The binder covers a stretch of β-sheet and its neighbouring loops on a YugN family protein, a surface where aromatic side chains lie among charged ones.

Target sequence: MIIENTGLNGMTSDLGHLDESAEKLGFIRWQWEYTRATYDLKLEDNANHETYFVRFNTRAVEGKLENPNAVLAIESVYLGRATFPHGLDYESTVPQQILNIATQRLEQLRKLLA

Starting minibinder, 71 residues: GESRRERLKRFMREEMKRLGKSEEEVEQQFREDRGISEDVDVEEAFEEEMLSLFVSYLRRNPALLREFLSQ

Predicted starting complex, target first:
């Protein structure tokens, strides 16, 4: 699912601050090129052997990701069930407990970046 | 011989084939989820993601896990 109204979409931060803030909240950064990065938070439902990811993509609006002073803009925020062989399933119902944790973590991220 | 990682890849590819899923289709979804353009090489990152998902899949599929471990 796309998580709307997080206050994160369009928010900007330098790379150093975003990495520090995201890491405190359990996000892991992926970097595929000098201008874009993906941040993932893994949430596990051990009772049902299901895994969910809170994911947001970023794009450099100033500089390149080799420089901690690069400025990144946050794009859409997603919550999906990890599936094989597909990436995230955005259509399946997310347990309320997982959604609550995701929402809390995203609010904490918004406050750190504000 | 065949490393654990190579065996995991082999099982993963066989299971994808059994499920009727093309690697191209799955890779395209991986790119779309991340806003990655067609001209960027994602092979290593895509493989790591797929293997991670496959490990989780094995935990949910005990018969396949037993087959994997028996080799």
């Amino acid at each position: 699912m796309i998580i709307e109204n997080t206050g994160l979409n369009g928010m900007t931060s330098d790379l150093g601050h975003l990495d520090e803030s995201a890491e405190k909240l359990g996000f892991i950064r992926w970097q595929w090129e000098y201008t874009r990065a993906t941040y993932d938070l893994k949430l596990e439902d051990n009772a049902n052997h299901e895994t969910y990811f809170v994911r947001f993509n970023t794009r450099a609006v100033e500089g390149k990701l080799e420089n901690p002073n690069a400025v990144l803009a946050i794009e859409s925020v997603y919550l999906g069930r990890a599936t094989f062989p597909h990436g995230l399933d955005y259509e399946s119902t997310v347990p309320q407990q997982i959604l609550n944790i995701a929402t809390q973590r995203l609010e904490q991220l918004r406050k750190l970046l504000a | 011989g065949e490393s654990r990682r190579e065996r995991l890849k082999r099982f993963m590819r066989e299971e994808m084939k059994r499920l009727g899923k093309s690697e191209e289709e799955v890779e395209q979804q991986f790119r779309e989820d991340r806003g990655i353009s067609e001209d960027v090489d994602v092979e290593e990152a895509f493989e790591e993601e797929m293997l991670s998902l496959f490990v989780s899949y094995l935990r949910r599929n005990p018969a396949l896990l037993r087959e994997f471990l028996s080799q």

At the start, binder residues M12, M16, L19, M50, F54 and Y57 gather around the target's F84, while binder F30, I36 and A45 meet the target's W32. All structures and binding effects here are computed, not measured. Substitutions always refer to the binder.

## Candidate 1: position 49

With E to W at position 49, in helix 3, predicted affinity rises sharply. The glutamate only grazes target W30 and R55, whereas tryptophan lies against target F53, R55 and L88. Its broad ring probably buries surface that glutamate leaves open. The substitution is kept.

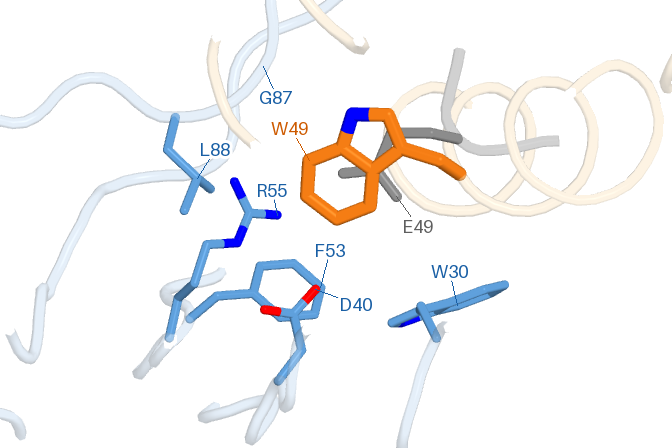
E to W at position 49, with the old side chain gray, the new one orange, and target residues including W30, F53, R55 and L88 blue. These views use one predicted model apiece and draw its polar contacts as dashes; the text goes by what most predictions agree on, which may be fewer bonds.

## Candidate 2: positions 29 and 52

After Q to R at position 29 and S to E at position 52, modelled binding beats the best design so far. In helix 2, arginine replaces a marginal contact with target H86 by a hydrogen bond to the backbone of target L88. In helix 3, where serine has no steady partner, glutamate forms a salt bridge with target K42 and touches target F53. Longer reach may help at either site, and both carry forward.

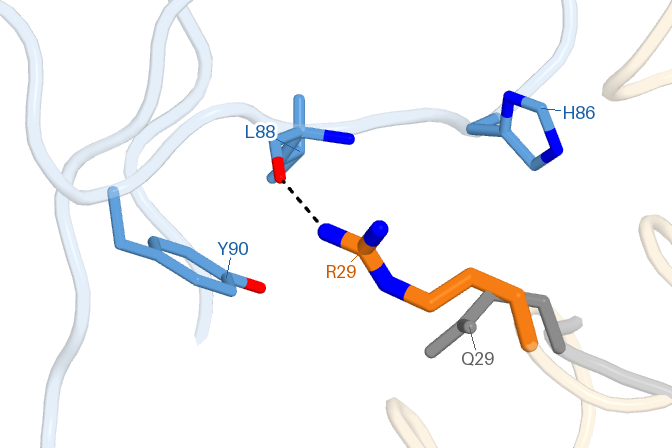
Q to R at position 29, beside target H86, L88 and Y90.

## Candidate 3: positions 36 and 54

For I to M at position 36 and F to V at position 54, predicted binding is much lower. Loop residue I36 had rested on target W32, and helix 3's F54 on target F84. The variant cannot be placed reliably, so lost packing is only a plausible explanation. Neither is kept.

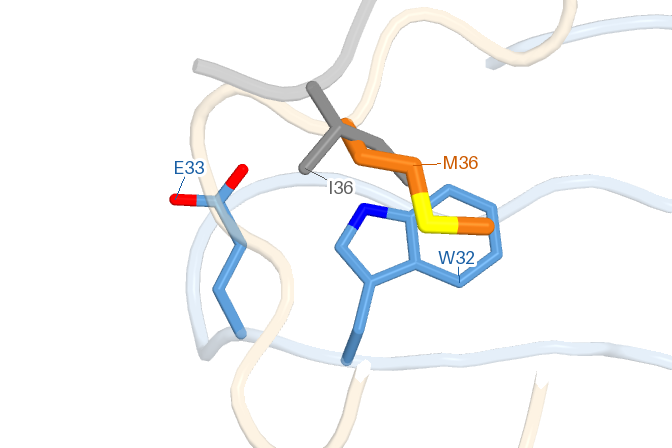
I to M at position 36, overlaid on the earlier pose near target W32 and E33.

## Candidate 4: positions 11, 21, 34 and 60

Combining F to M at position 11, K to A at 21, R to N at 34 and R to T at 60 is predicted to outperform the best design so far. In helix 2, N34 hydrogen-bonds to target T38 and R55, plausibly relieving repulsion between two arginines. Binder A21 gives up most contact with target P85 and H86, T60 loses a salt bridge to target E50, and position 11 stays off the interface. All four carry forward, their separate effects unknown.

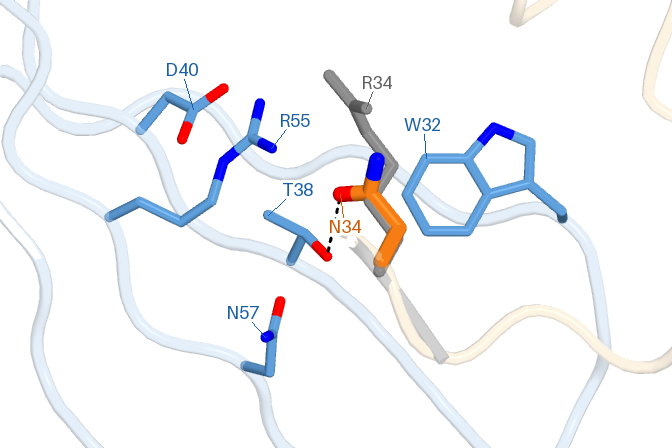
R to N at position 34, near target W32, T38 and R55.

## Candidate 5: positions 38 and 43

With E to P at position 38 and E to S at position 43, computed affinity stays about where it was. Neither the loop site nor the helix 3 site steadily contacts the target, before or after. The pair is dropped.

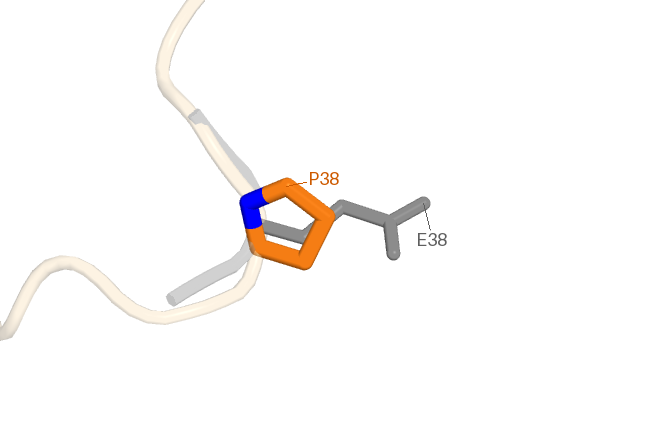
E to P at position 38, with no target residue close enough to draw.

## Candidate 6: positions 15, 35, 45 and 54

After E to K at position 15, G to Q at 35, A to G at 45 and F to Y at 54, expected binding is far worse. Binder E15 and F54 had touched target F84, A45 had met target W32, and G35 had skimmed target E33 and R36. No dependable pose emerges to show which change matters, and all are discarded.

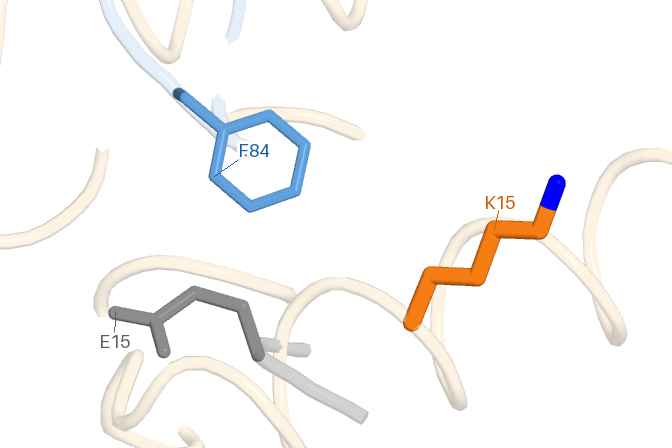
E to K at position 15, overlaid on the earlier pose beside target F84.

## Candidate 7: position 52

For E to D at position 52, predicted binding is steady. The shorter acid retains the salt bridge to target K42 but loses target F53, suggesting that glutamate's contact with that ring adds little. Glutamate stays.

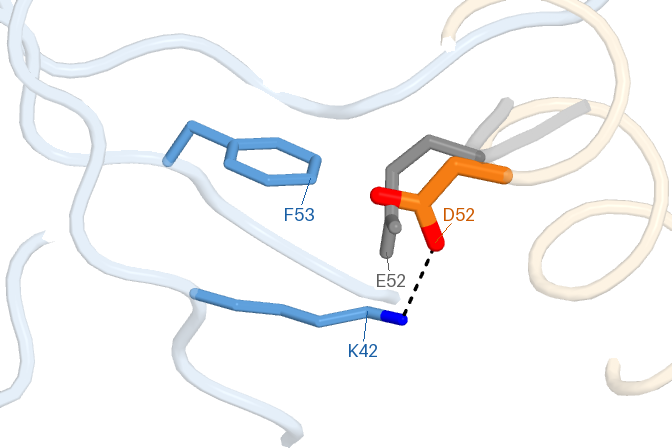
E to D at position 52, beside target K42 and F53.

## Candidate 8: positions 15 and 54

The variant with E to K at position 15 and F to T at position 54 is predicted to do far worse and is rejected. Both original residues touch target F84, from helices 1 and 3. Small, polar threonine probably replaces a ring poorly, but the pose is uncertain and the charge reversal could also contribute.

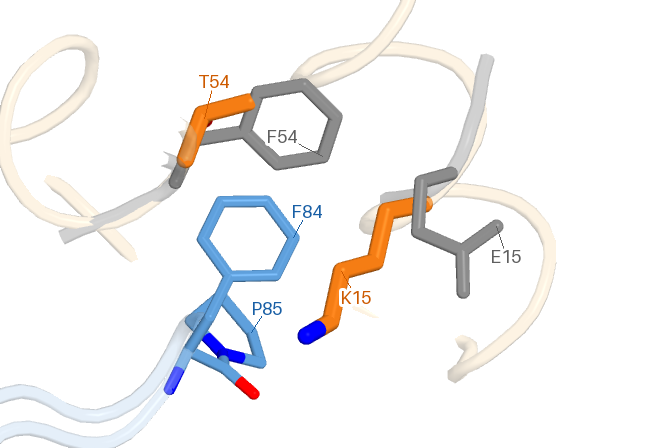
E to K at position 15 and F to T at position 54, overlaid on the earlier pose by target F84 and P85.

## Candidate 9: position 61

With N to R at position 61, modelled affinity is essentially unchanged. Neither side chain finds a lasting target partner from this loop, and asparagine stays.

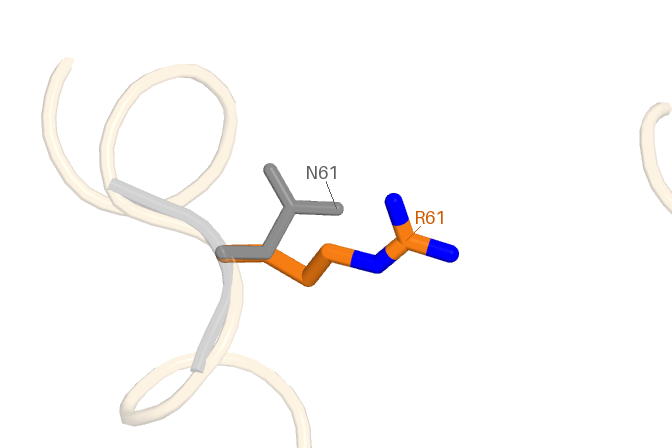
N to R at position 61, with no target residue in drawing range.

## Candidate 10: positions 35 and 53

After G to W at position 35 and L to M at position 53, predicted binding is far below the best design so far, with no trustworthy pose. Tryptophan may crowd the binder loop beside target E33 and R36, or methionine may disturb leucine's fit against target A82 and G87. Both are dropped.

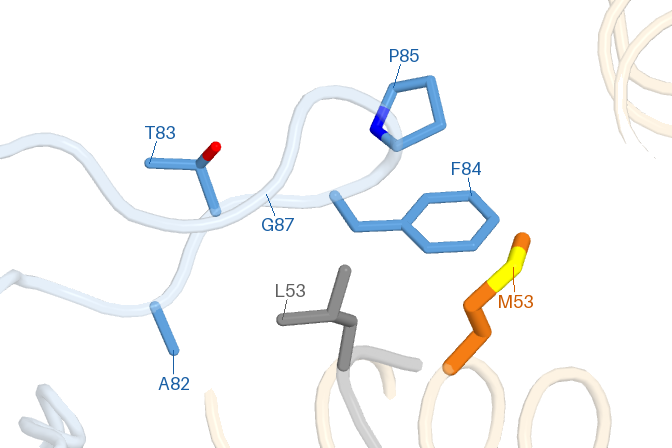
L to M at position 53, overlaid on the earlier pose near target A82, F84 and G87.

## Candidate 11: positions 15, 34, 40 and 50

For E to D at position 15, N to K at 34, V to D at 40 and M to Q at 50, computed binding is much lower. Lysine restores positive charge near target R55, while polar groups replace V40 against target W32 and M50 against target F84 and P85. Any could hurt, as could shortening binder E15, but the pose is unresolved. None is kept.

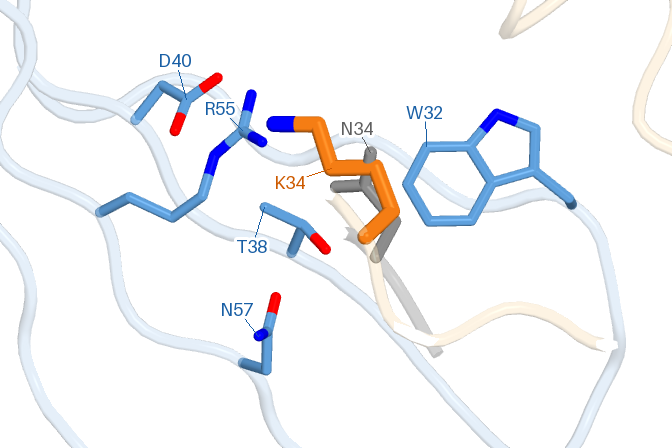
N to K at position 34, overlaid on the earlier pose near target W32, T38 and R55.

## Candidate 12: position 43

E to S at position 43, now alone, is predicted to perform on par with the best design so far. Neither residue engages the target, and the substitution is left out.

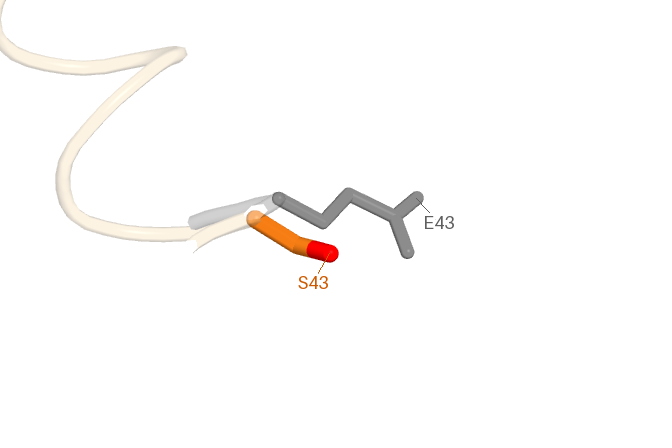
E to S at position 43, with no target residue near enough to show.

## Candidate 13: positions 34 and 52

With N to M at position 34 and E to I at position 52, predicted affinity rises. Methionine trades hydrogen bonds for packing across target W30, W32, T38 and R55. Isoleucine gives up the salt bridge and lies against target W30 and F53. Both newly reach W30, so covering that ring may outweigh the lost polar contacts. Both carry forward.

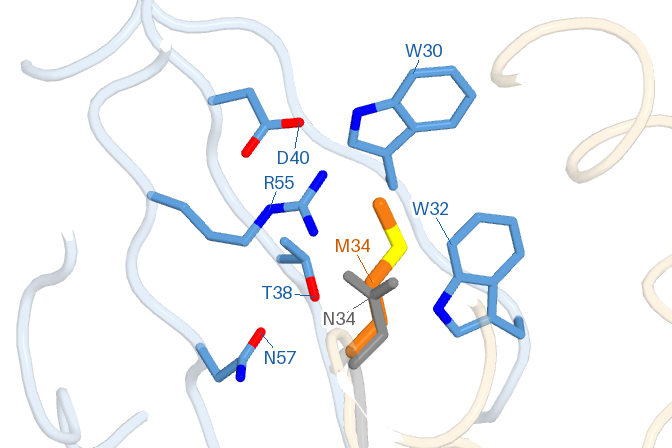
N to M at position 34, among target W30, W32, T38 and R55.

## Candidate 14: positions 35, 36, 48 and 53

After G to A at position 35, I to S at 36, E to Q at 48 and L to F at 53, modelled binding is far worse. At stake are glycine's backbone hydrogen bond to target R36 and packing on target W32, W30, A82 and G87. Without a reliable pose the cause stays open, and the set is rejected.

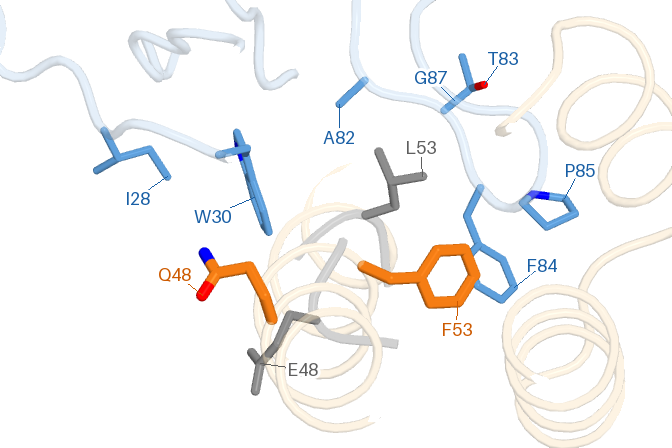
L to F at position 53 and E to Q at position 48, overlaid on the earlier pose near target W30, A82 and G87.

## Candidate 15: position 49

For W to K at position 49, expected binding is lower. Lysine keeps target W30 and gains a salt bridge to target D40, but loses target F53 and L88 and sits near the positive target R55. Tryptophan beats both charges tried here, which suggests that ring packing matters more than ion pairing. It stays.

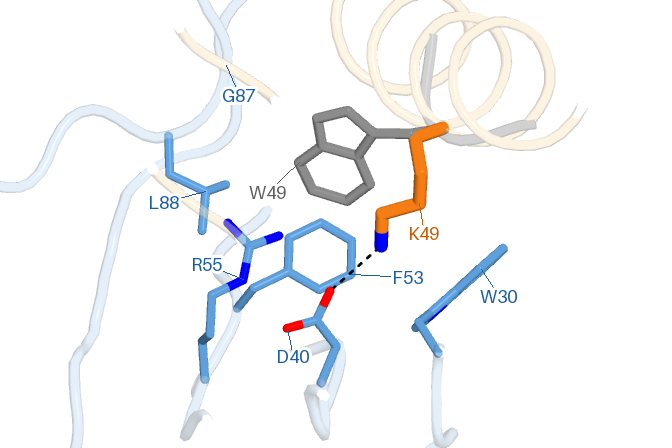
W to K at position 49, among target W30, D40, F53, R55 and L88.

## Candidate 16: positions 29 and 33

The variant with R to Y at position 29 and D to I at position 33 is predicted to do far worse and is discarded. Binder R29 had hydrogen-bonded to the target backbone at H86 and L88, and the backbone of binder D33 to target N57. Helix 2 may lose these polar anchors, though no credible pose confirms it.

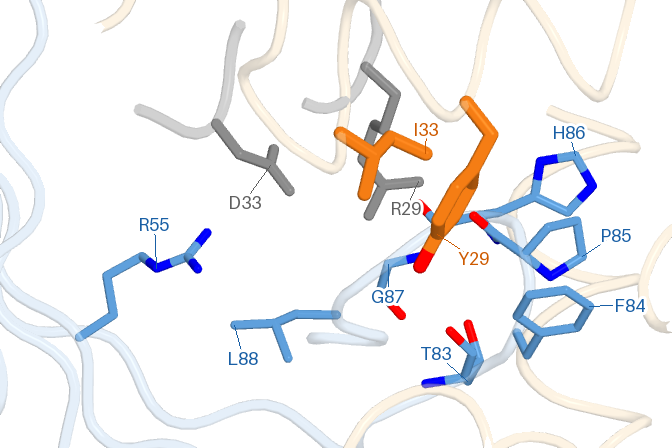
D to I at position 33 and R to Y at position 29, overlaid on the earlier pose near target R55, H86 and L88.

## Candidate 17: positions 53 and 54

With L to E at position 53 and F to W at position 54, computed affinity falls steeply. Glutamate loses target A82 but hydrogen-bonds to the backbone of target G87, and both new residues touch target F84. Elsewhere, binder W49 loses target R55, and binder R59 loses contacts with target E44 and T51. A partly buried charge or a larger ring may shift helix 3. Neither is kept.

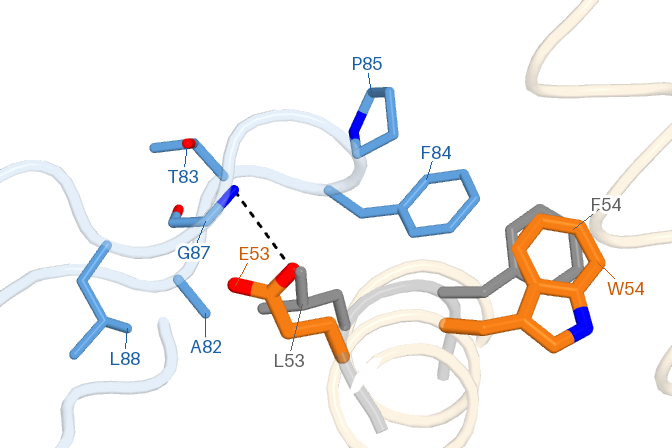
L to E at position 53 and F to W at position 54, near target A82, F84 and G87.

## Candidate 18: position 26

After V to D at position 26, in helix 2, predicted binding is on par with the best design so far. Aspartate touches and hydrogen-bonds to target H86, perhaps offsetting the contacts that this position and binder M16 lose with target P85. Valine stays.

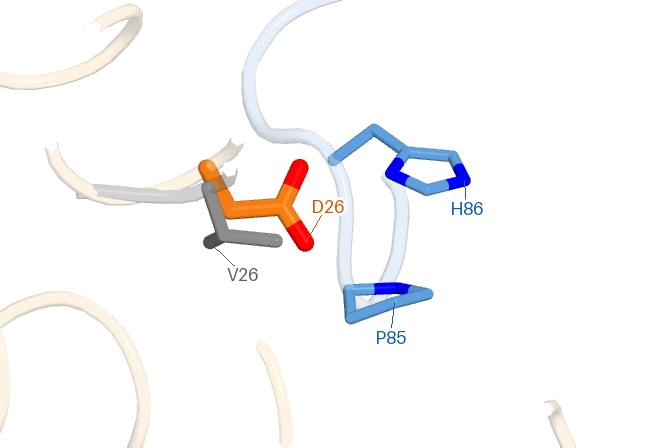
V to D at position 26, beside target P85 and H86.

## What this target wants

The best design overall is candidate 13, predicted to bind far better than the start.

Final sequence: GESRRERLKRMMREEMKRLGASEEEVEQRFREDMGISEDVDVEEAFEEWMLILFVSYLRTNPALLREFLSQ

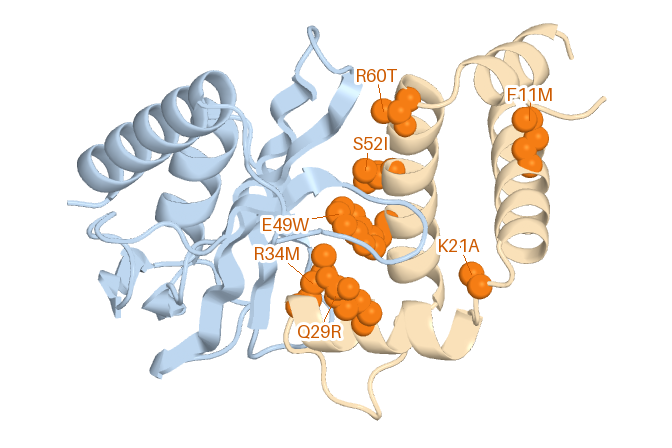
The final complex, with the target pale blue, the binder pale orange and side chains that differ from the start as orange spheres.

The predictions favor covering the target's aromatic residues with nonpolar side chains. The clearest case is tryptophan at binder position 49, spanning target W30, F53, R55 and L88. Methionine at 34 and isoleucine at 52 are favored as a pair that extends this patch. Arginine at 29 adds hydrogen bonds to the target backbone, though its benefit is never isolated.

The predictions also favor keeping binder M50, L53 and F54 against the target's A82 to G87 segment, I36, V40 and A45 around target W32, and glycine at 35. Every candidate altering 35, 36, 53 or 54 fares far worse, but always alongside other substitutions. They argue against a charge at 49 and, less directly, against positive charge at 34 or polar replacements in these hydrophobic clusters. The substitutions tried at 38, 43 and 61, off the interface, offer no predicted gain.